Designing a minibinder against a DUF2384 domain-containing protein

The target is a DUF2384 domain-containing protein from Microbacteriaceae, possibly just one domain of it.

Target sequence: MDVVEYGSWRRAGDEARELTIAQIATRRREVLGVRLVAYIGGEGTTSVVGAWVEGRAVPSADSDARLRTAFHALGILLERWDAVTIQSWFKGMNPLLGDVSPSRFLRERAPEAASDVLVAARFAMIS

Starting binder, 83 residues: SEEEKKFYKAKFLELLKRLADLPENISEKDFVNFLIELYEVAKKMGDEVLMEQLKRALRKRSKKAKEFVKEEEKEEKKKKKKK

In silico complex, binder last:
């Protein structure tokens, strides 16, 4: 890992903006599991994730923004980490986020504040 | 003081946000200097967890970065022995 990897971080951001929500939900479900995806999106059940994947439902604007930020962070972390490590990172308390987990931070904060999760993800990749 | 720590924590987060904006062709020297700047702010915060994380990052870099960490650890040992 070094600074020459910054192109992959930009690509992660581009993909988070460019993919459809069905594609995002599909990719997140593959790595994070459906429960974590539903939680980050602000949902109380996992069935909604299936509806997003199948195109039967569209998430709210806030859920969409939260999911895209999580996907962006996921793309940053996938450069070095496997799914199990990434899931542990999303669930563990993070001192850069005020000692809440990245998943809780995404769920509970306004989407415009959620970019701090990206800062924490980038820091994880250099430390 | 708590006010000083709050100030340096805000400065740390501001500097860290610049990580996303670093040029793709940044030199190893400039990247190491960026990490050292973050470390110095973490040191003023008194945040030993962030200091250790940044020392780990610096140990993976150039010879200059490794030497910086060795010197910092010597200073930490001297301070502990004075206690």
């Amino acid at each position: 890992m070094d600074v020459v990897e910054y192109g992959s971080w930009r690509r992660a951001g581009d993909e988070a903006r460019e993919l459809t929500i069905a594609q995002i939900a599909t990719r997140r479900r593959e790595v994070l599991g459906v429960r974590l995806v539903a939680y980050i999106g602000g949902e109380g059940t996992t069935s909604v994730v299936g509806a997003w994947v199948e195109g039967r439902a569209v998430p709210s604007a806030d859920s969409d923004a939260r999911l895209r930020t999580a996907f962006h962070a996921l793309g940053i972390l996938l450069e070095r980490w496997d799914a199990v490590t990434i899931q542990s990172w999303f669930k563990g308390m993070n001192p850069l986020l005020g000692d809440v987990s990245p998943s809780r931070f995404l769920r509970e904060r306004a989407p415009e504040a959620a970019s701090d999760v990206l800062v924490a993800a980038r820091f994880a990749m250099i430390s | 003081s708590e006010e000083e720590k709050k100030f340096y924590k805000a400065k740390f987060l501001e500097l860290l946000k610049r990580l996303a904006d670093l040029p793709e062709n940044i030199s190893e020297k400039d990247f190491v200097n960026f990490l050292i700047e973050l470390y110095e702010v973490a040191k003023k915060m008194g945040d030993e967890v962030l200091m250790e994380q940044l020392k780990r990052a610096l140990r993976k870099r150039s010879k200059k970065a490794k030497e910086f960490v060795k010197e910092e650890e010597k200073e930490e040992k001297k301070k502990k022995k004075k206690k």

The site spans the target's N-terminal stretch, including Tyr6 and Trp9, the loop at Pro95 and Leu96, and the C-terminal region from Val119 to Ser127. All structures and outcomes here are computed predictions, untested by experiment. Each design mutates the best binder so far, called the reference, and is compared with it.

Design 1. Problem: The binder's Lys9, in helix 1, has no lasting contact with the target. What does Lys9Tyr do? Solution: Predicted affinity is lower. The binder can no longer be placed reliably, and the contacts do not explain why.

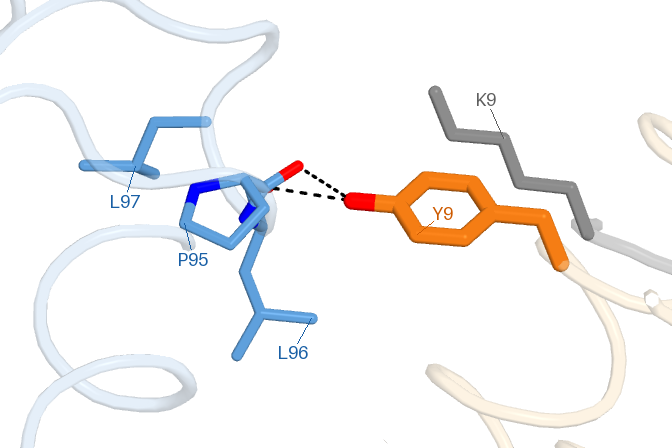
Lys9Tyr near the target's Pro95, Leu96 and Leu97, with the old side chain gray, the new one orange and target residues blue. In every panel, a dashed line is a polar contact in that particular model; some don't hold up in repeat predictions, and the text doesn't count them.

Design 2. Problem: In the binder, Leu19 rests against the target's Tyr6, Trp9 and Arg122, Ala20 against Arg122, and Phe31 of helix 2 against Val3 and Ile126. What follows from Leu19His, Ala20Trp and Phe31Val? Solution: The modelled interaction gets much weaker, with no dependable binding position. Added polarity at 19, crowding at 20 or lost bulk at 31 could each be responsible.

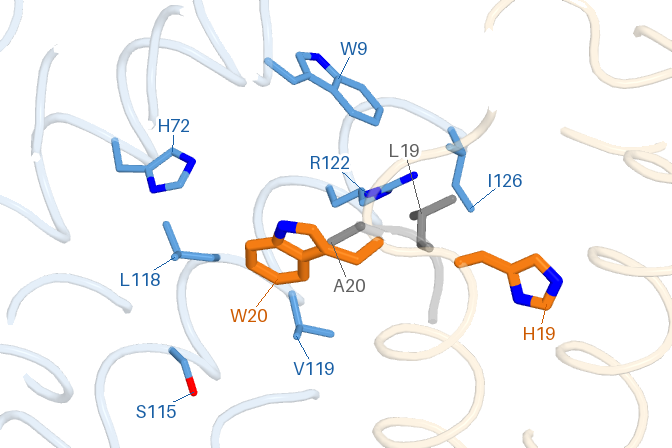
Leu19His and Ala20Trp, with target residues including Trp9, Val119, Arg122 and Ile126.

Design 3. Problem: The binder's Leu19 and the nearby loop residue Leu22 both lean on the target's Tyr6. How does the pair Leu19Ala and Leu22Ala fare? Solution: Predicted affinity is far lower, and the placement becomes uncertain. Two methyl groups probably cannot cover the aromatic surface that the leucines did.

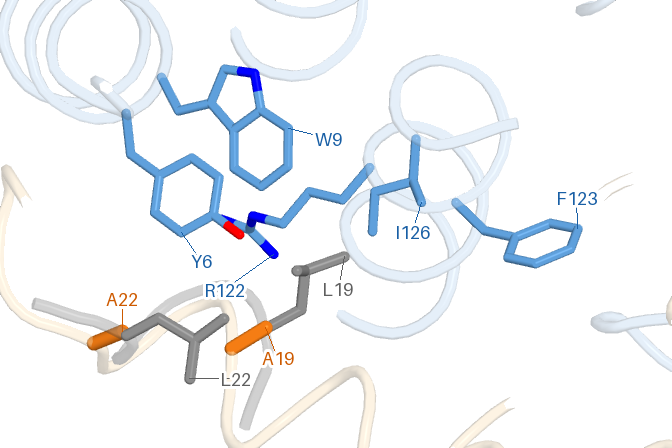
Leu19Ala and Leu22Ala beside the target's Tyr6, Trp9 and Arg122.

Design 4. Problem: The binder's Leu19 and Ala20 share the target's Arg122, while Gln53 in helix 3 meets Phe123. What about Leu19Met, Ala20Gly and Gln53Leu? Solution: The trio makes the modelled interaction much weaker and leaves no trustworthy arrangement. Methionine is more flexible than leucine and glycine can loosen a helix, but no one mutation can be blamed.

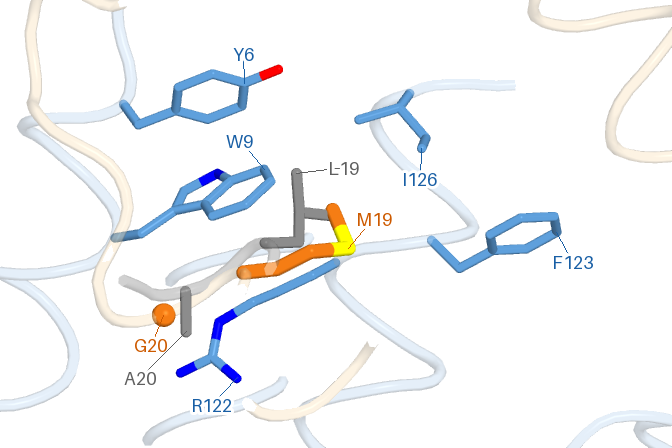
Leu19Met and Ala20Gly beside the target's Tyr6, Trp9 and Arg122.

Design 5. Problem: Asp21, at the end of the binder's helix 1, keeps no regular contact with the target. Does Asp21Gly matter? Solution: It gives lower predicted affinity and an unreliable placement. Glycine may loosen the backbone between the binder's Ala20 and Leu22, both of which meet the target.

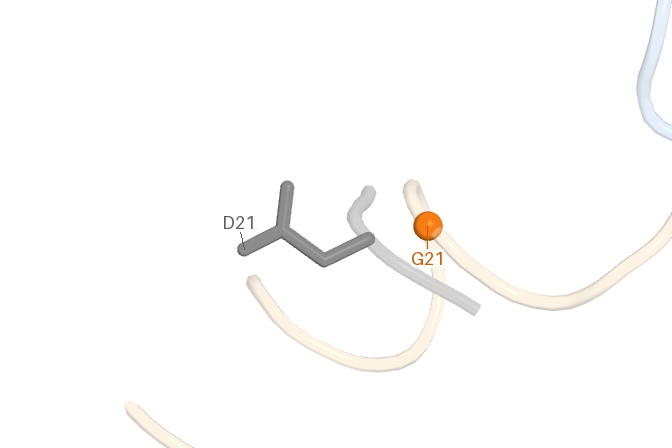
Asp21Gly, with no target residue close enough to draw.

Design 6. Problem: The binder's loop residue Asp47 has no persistent target contact, and Ala57 in helix 3 grazes the target's Ile126 and Ser127. What comes of Asp47Ser with Ala57Gly? Solution: The modelled interaction gets much stronger, and this becomes the reference. Neither position changes its contacts. Elsewhere, the binder's Leu35 reaches Ile126 and Leu50 reaches Leu96, while Arg61 leaves the target's Asp2. Smaller side chains may let the helices settle more snugly, though the credit cannot be divided.

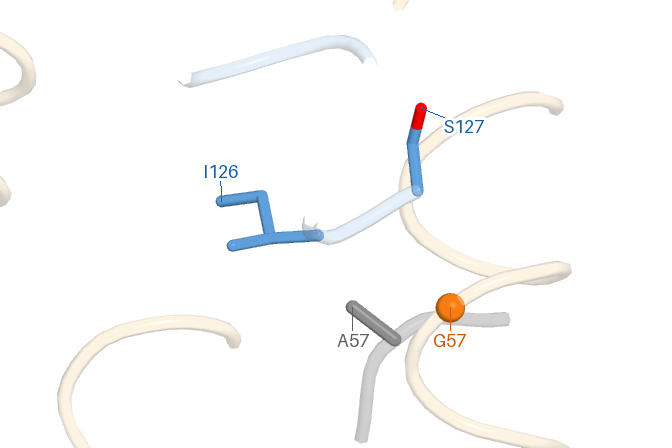
Ala57Gly next to the target's Ile126 and Ser127.

Design 7. Problem: Val49, in the binder's helix 3, just brushes the target's Pro95. What is the effect of Val49Ala? Solution: Predicted affinity is lower. Alanine loses that touch, which suggests that even light nonpolar contact at the rim is useful.

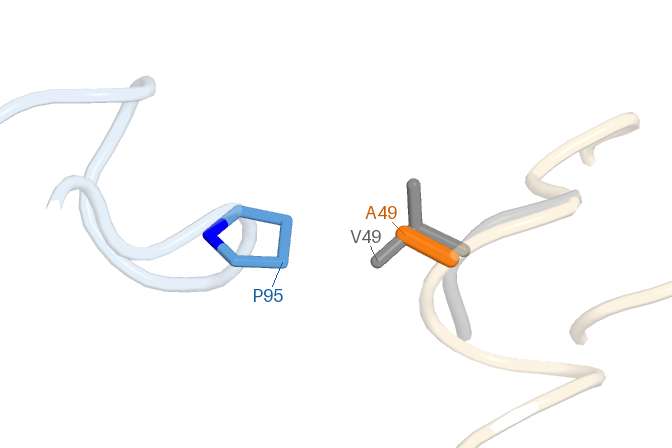
Val49Ala near the target's Pro95.

Design 8. Problem: The binder's Glu28 skims the target's Val3, Phe31 lies against Ile126, and Leu50 against Leu96 and Phe123. What happens with Glu28Gln, Phe31Ile and Leu50Gly? Solution: A much weaker modelled interaction results. The binder shifts: Gln28, Glu24 and Ile26 form backbone hydrogen bonds with the target's Asp2, Tyr6 and Val4, respectively, and Ile31 moves to Val4 and Tyr6. Gly50 loses contact, and the binder's Phe12 leaves Leu96 and Phe123. The new bonds apparently cannot replace that hydrophobic packing.

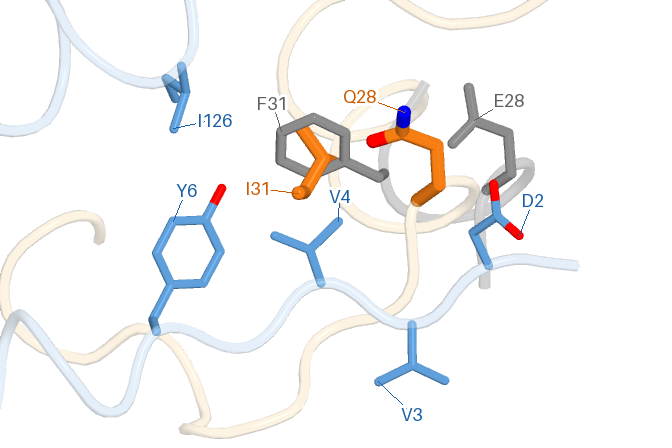
Phe31Ile and Glu28Gln with the target's Asp2, Val3, Val4, Tyr6 and Ile126.

Design 9. Problem: Phe12, in the binder's helix 1, sits against the target's Leu96 and Phe123. How does Phe12Tyr compare? Solution: Predicted affinity is far lower, and no clear binding position emerges. The only addition is a hydroxyl, which probably lacks room or a hydrogen-bond partner in this nonpolar spot.

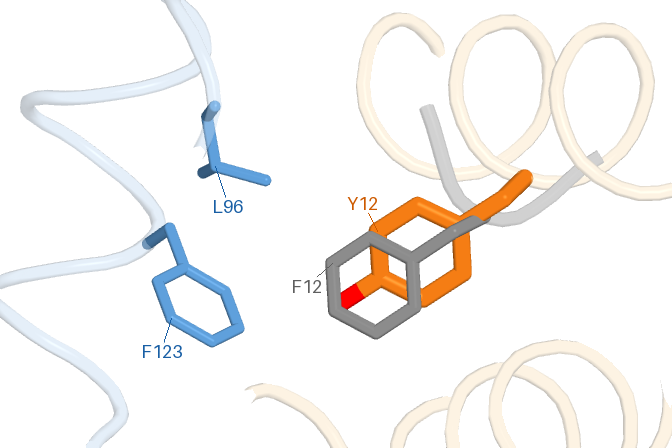
Phe12Tyr against the target's Leu96 and Phe123.

Design 10. Problem: In the current reference, the binder's Lys9 lightly touches the target's Pro95 and Gly98. What does Lys9Tyr do here? Solution: The modelled interaction gets stronger, and the mutation is kept. Tyr9 lies against Leu96 and hydrogen-bonds to the backbone of Pro95, Leu96 and Gly98. This mutation lowered predicted affinity in design 1, so Asp47Ser and Ala57Gly may have brought the loop within reach.

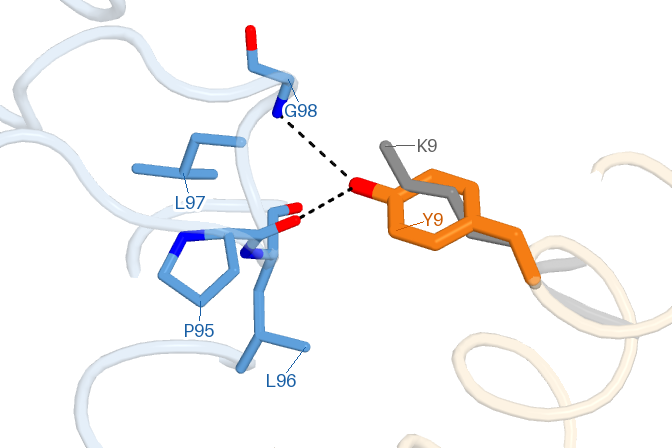
Lys9Tyr beside the target's loop from Pro95 to Gly98.

Design 11. Problem: Met51, in the binder's helix 3, makes no sustained target contact. What changes with Met51Gln? Solution: Predicted affinity stays about level, so the reference stands. Gln51 also stays off the target. The binder's Tyr9 loses its hydrogen bond to Gly98 at no evident cost.

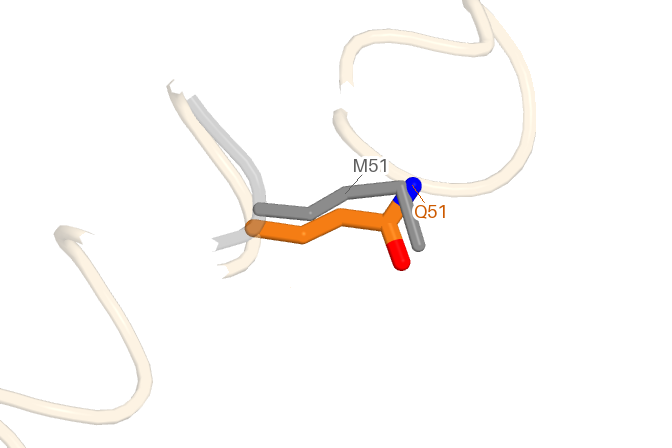
Met51Gln, with no target residue near enough to show.

Design 12. Problem: The binder's loop residue Ile26 grazes the target's Met1, and Leu50 now covers Pro95, Leu96 and Phe123. What do Ile26Val and Leu50Ala bring? Solution: The modelled interaction gets far weaker, and the placement is doubtful. As in design 8, shrinking position 50 may leave a hydrophobic gap, although neither design changes it alone.

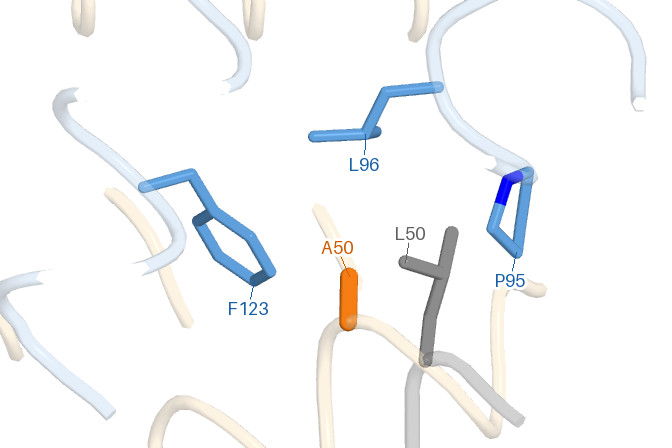
Leu50Ala facing the target's Pro95, Leu96 and Phe123.

Design 13. Problem: Arg18, in the binder's helix 1, has no regular partner on the target. How does Arg18Lys fare? Solution: The modelled interaction is essentially unchanged, and the mutation is not kept. Lysine preserves the charge and likewise makes no lasting contact, which probably explains the tolerance.

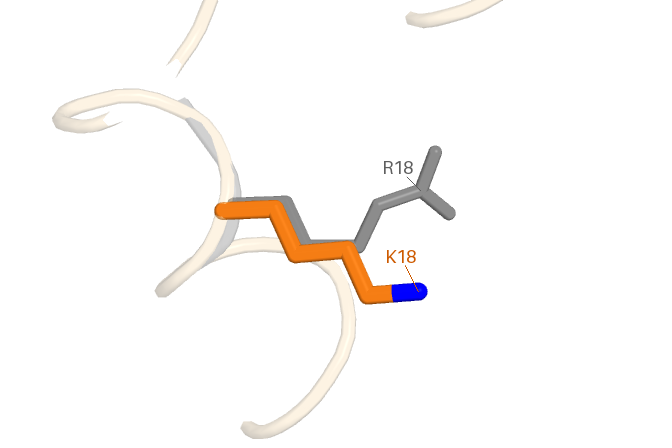
Arg18Lys, with no target residue within drawing distance.

Design 14. Problem: The binder's Leu16 nestles among the target's Leu96, Val119 and Phe123, Glu28 has no stable contact, and Gly57 skims Ile126 and Ser127. What about Leu16Tyr, Glu28Phe and Gly57Ser? Solution: Predicted affinity is much lower, with no reliable arrangement. A large, polar-tipped ring may not fit the leucine's hydrophobic niche, but the other mutations could contribute.

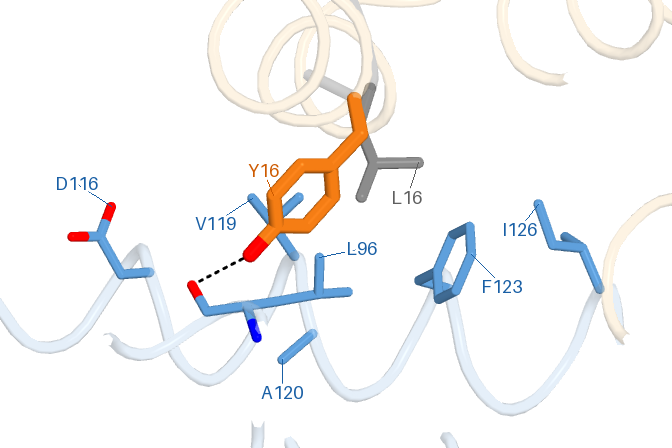
Leu16Tyr among target residues including Leu96, Val119 and Phe123.

Design 15. Problem: Leu54, in the binder's helix 3, presses against the target's Phe123. What does Leu54Asp do? Solution: The modelled interaction gets much weaker, and the binder's position is uncertain. Aspartate removes nonpolar surface and would be costly to strip of water beside an aromatic ring, which is the likely reason.

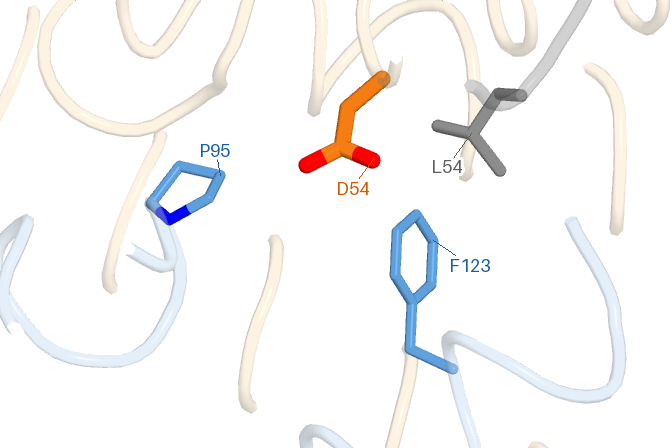
Leu54Asp, laid onto the earlier design's pose, with the target's Pro95 and Phe123.

Design 16. Problem: The binder's Phe12 contacts the target's Leu96 and Phe123, and Gly57 brushes Ile126 and Ser127. What results from Phe12Tyr with Gly57Ser? Solution: Predicted affinity comes out far lower, without a credible placement. Phe12Tyr did this alone in design 9, so the hydroxyl may suffice as an explanation, and the effect of Ser57 remains unknown.

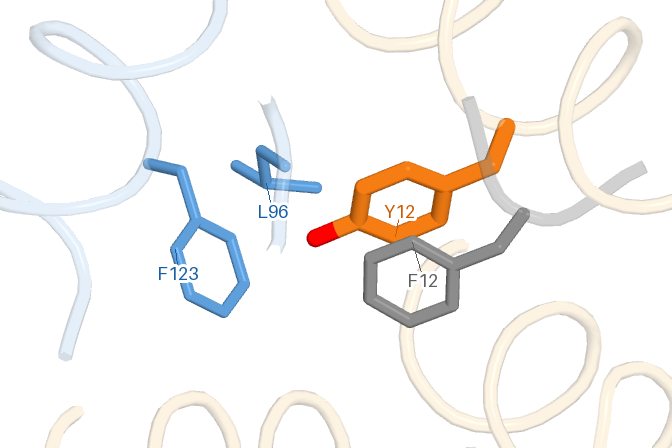
Phe12Tyr beside the target's Leu96 and Phe123.

Design 17. Problem: The binder's Tyr9 hydrogen-bonds to the target's Pro95, Leu96 and Gly98 and rests on Leu96. Leu19 meets Trp9, Arg122 and Ile126, with a backbone hydrogen bond to Tyr6, and Ile26 grazes Met1. What follows from Tyr9Trp, Leu19His and Ile26Val? Solution: Together they make the modelled interaction much weaker. The binder's new tryptophan keeps Leu96 but loses the hydrogen bonds, and His19 disengages. Val26 gains a backbone bond to the target's Val4 and contact with Tyr6, which seems too little to offset those losses.

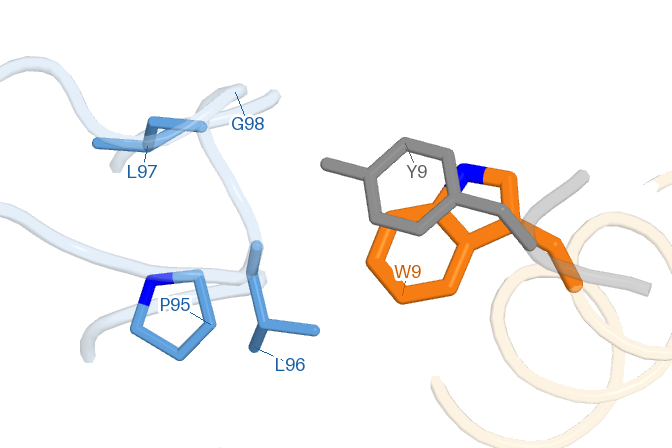
Tyr9Trp beside the target's Pro95, Leu96, Leu97 and Gly98.

Design 18. Problem: The binder's Val41, in helix 2, is off the interface, and Leu50 covers the target's Pro95, Leu96 and Phe123. Lys60, in helix 3, hydrogen-bonds to the Ser127 backbone, near the like-charged Arg80. What do Val41Leu, Leu50Phe and Lys60Arg do? Solution: Predicted affinity is higher, making this the reference. Leu41 stays off the target, Phe50 keeps the same partners, and Arg60, still near Arg80, bonds to the backbone of Met125, Ile126 and Ser127. The binder's Tyr9 loses its hold on Pro95 and Leu96. A broader ring and arginine's extra hydrogen-bond donors may outweigh that, though neither is tested alone.

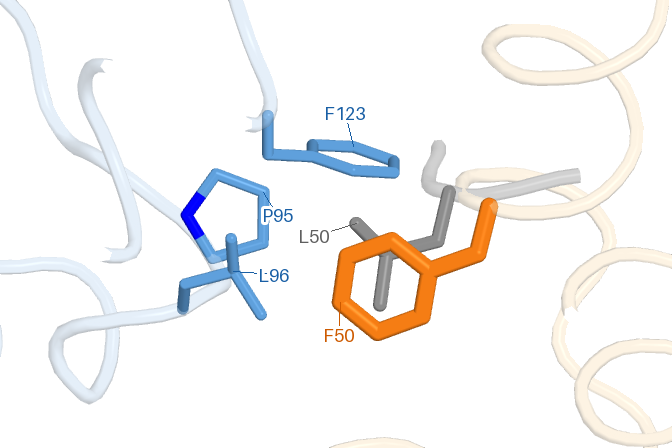
Leu50Phe against the target's Pro95, Leu96 and Phe123.

Design 19. Problem: The binder's Leu22 leans on the target's Tyr6, Phe31 on Val4 and Ile126, and Gln53 on Phe123. How do Leu22Asn, Phe31Leu and Gln53Val fare? Solution: The modelled interaction gets far weaker. Asn22 lets go of Tyr6 and Leu31 loses Ile126, while Val53 keeps Phe123. The binder's Phe12, Leu19 and Arg56 also leave Phe123, Arg122 and Ser127, respectively. New contacts from its Pro23 and Ile26 to the target's Trp9 and Tyr6 apparently do not compensate.

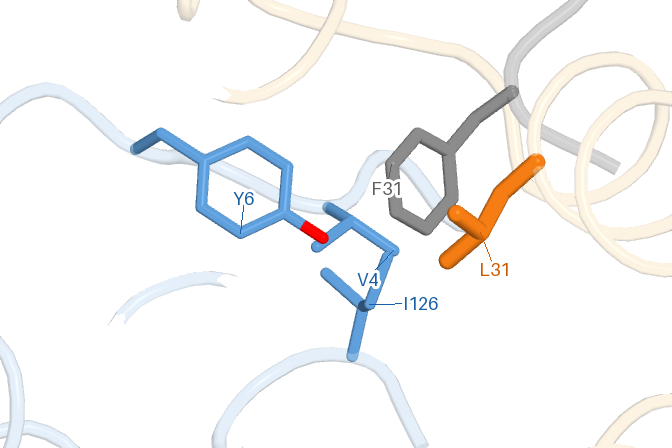
Phe31Leu with the target's Val4, Tyr6 and Ile126.

The best binder overall is design 18, which carries Lys9Tyr, Val41Leu, Asp47Ser, Leu50Phe, Ala57Gly and Lys60Arg. Its predicted affinity is far higher than that of the starting binder, and its interface is modelled with confidence.

Final sequence: SEEEKKFYYAKFLELLKRLADLPENISEKDFVNFLIELYELAKKMGSEVFMEQLKRGLRRRSKKAKEFVKEEEKEEKKKKKKK

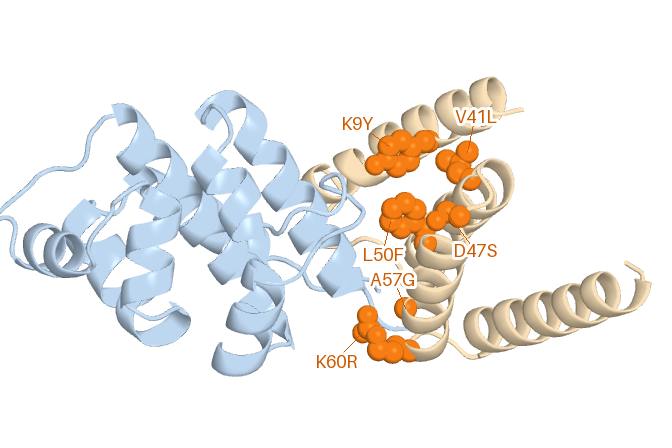
The whole final complex, with the target pale blue, the binder pale orange and side chains that differ from the start as orange spheres.

The predictions favor a binder that surrounds the target's Phe123 and neighboring Leu96 with large nonpolar side chains: Phe12, Leu16, Phe50 and Leu54, with Gln53 alongside. They also favor hydrophobic cover for the target's Ile126 from the binder's Leu19, Phe31 and Leu35, for Tyr6 from Leu22, and for the aliphatic part of Arg122 from Leu19 and Ala20. At the edges, the best model has the binder's Arg60 hydrogen-bonding to the target's C-terminal backbone and Glu24 forming a salt bridge with Arg10. Ser47 and Gly57 are favored as a pair, while the value of Tyr9 depends on the rest of the binder.

The clearest things to avoid, by prediction, are a hydroxyl on the ring at binder position 12 and an aspartate at 54, followed by glycine at 21 and alanine at 49. Shrinking positions 22, 31 or 50, or replacing Leu19, is also disfavored, though that evidence comes only from combined mutations.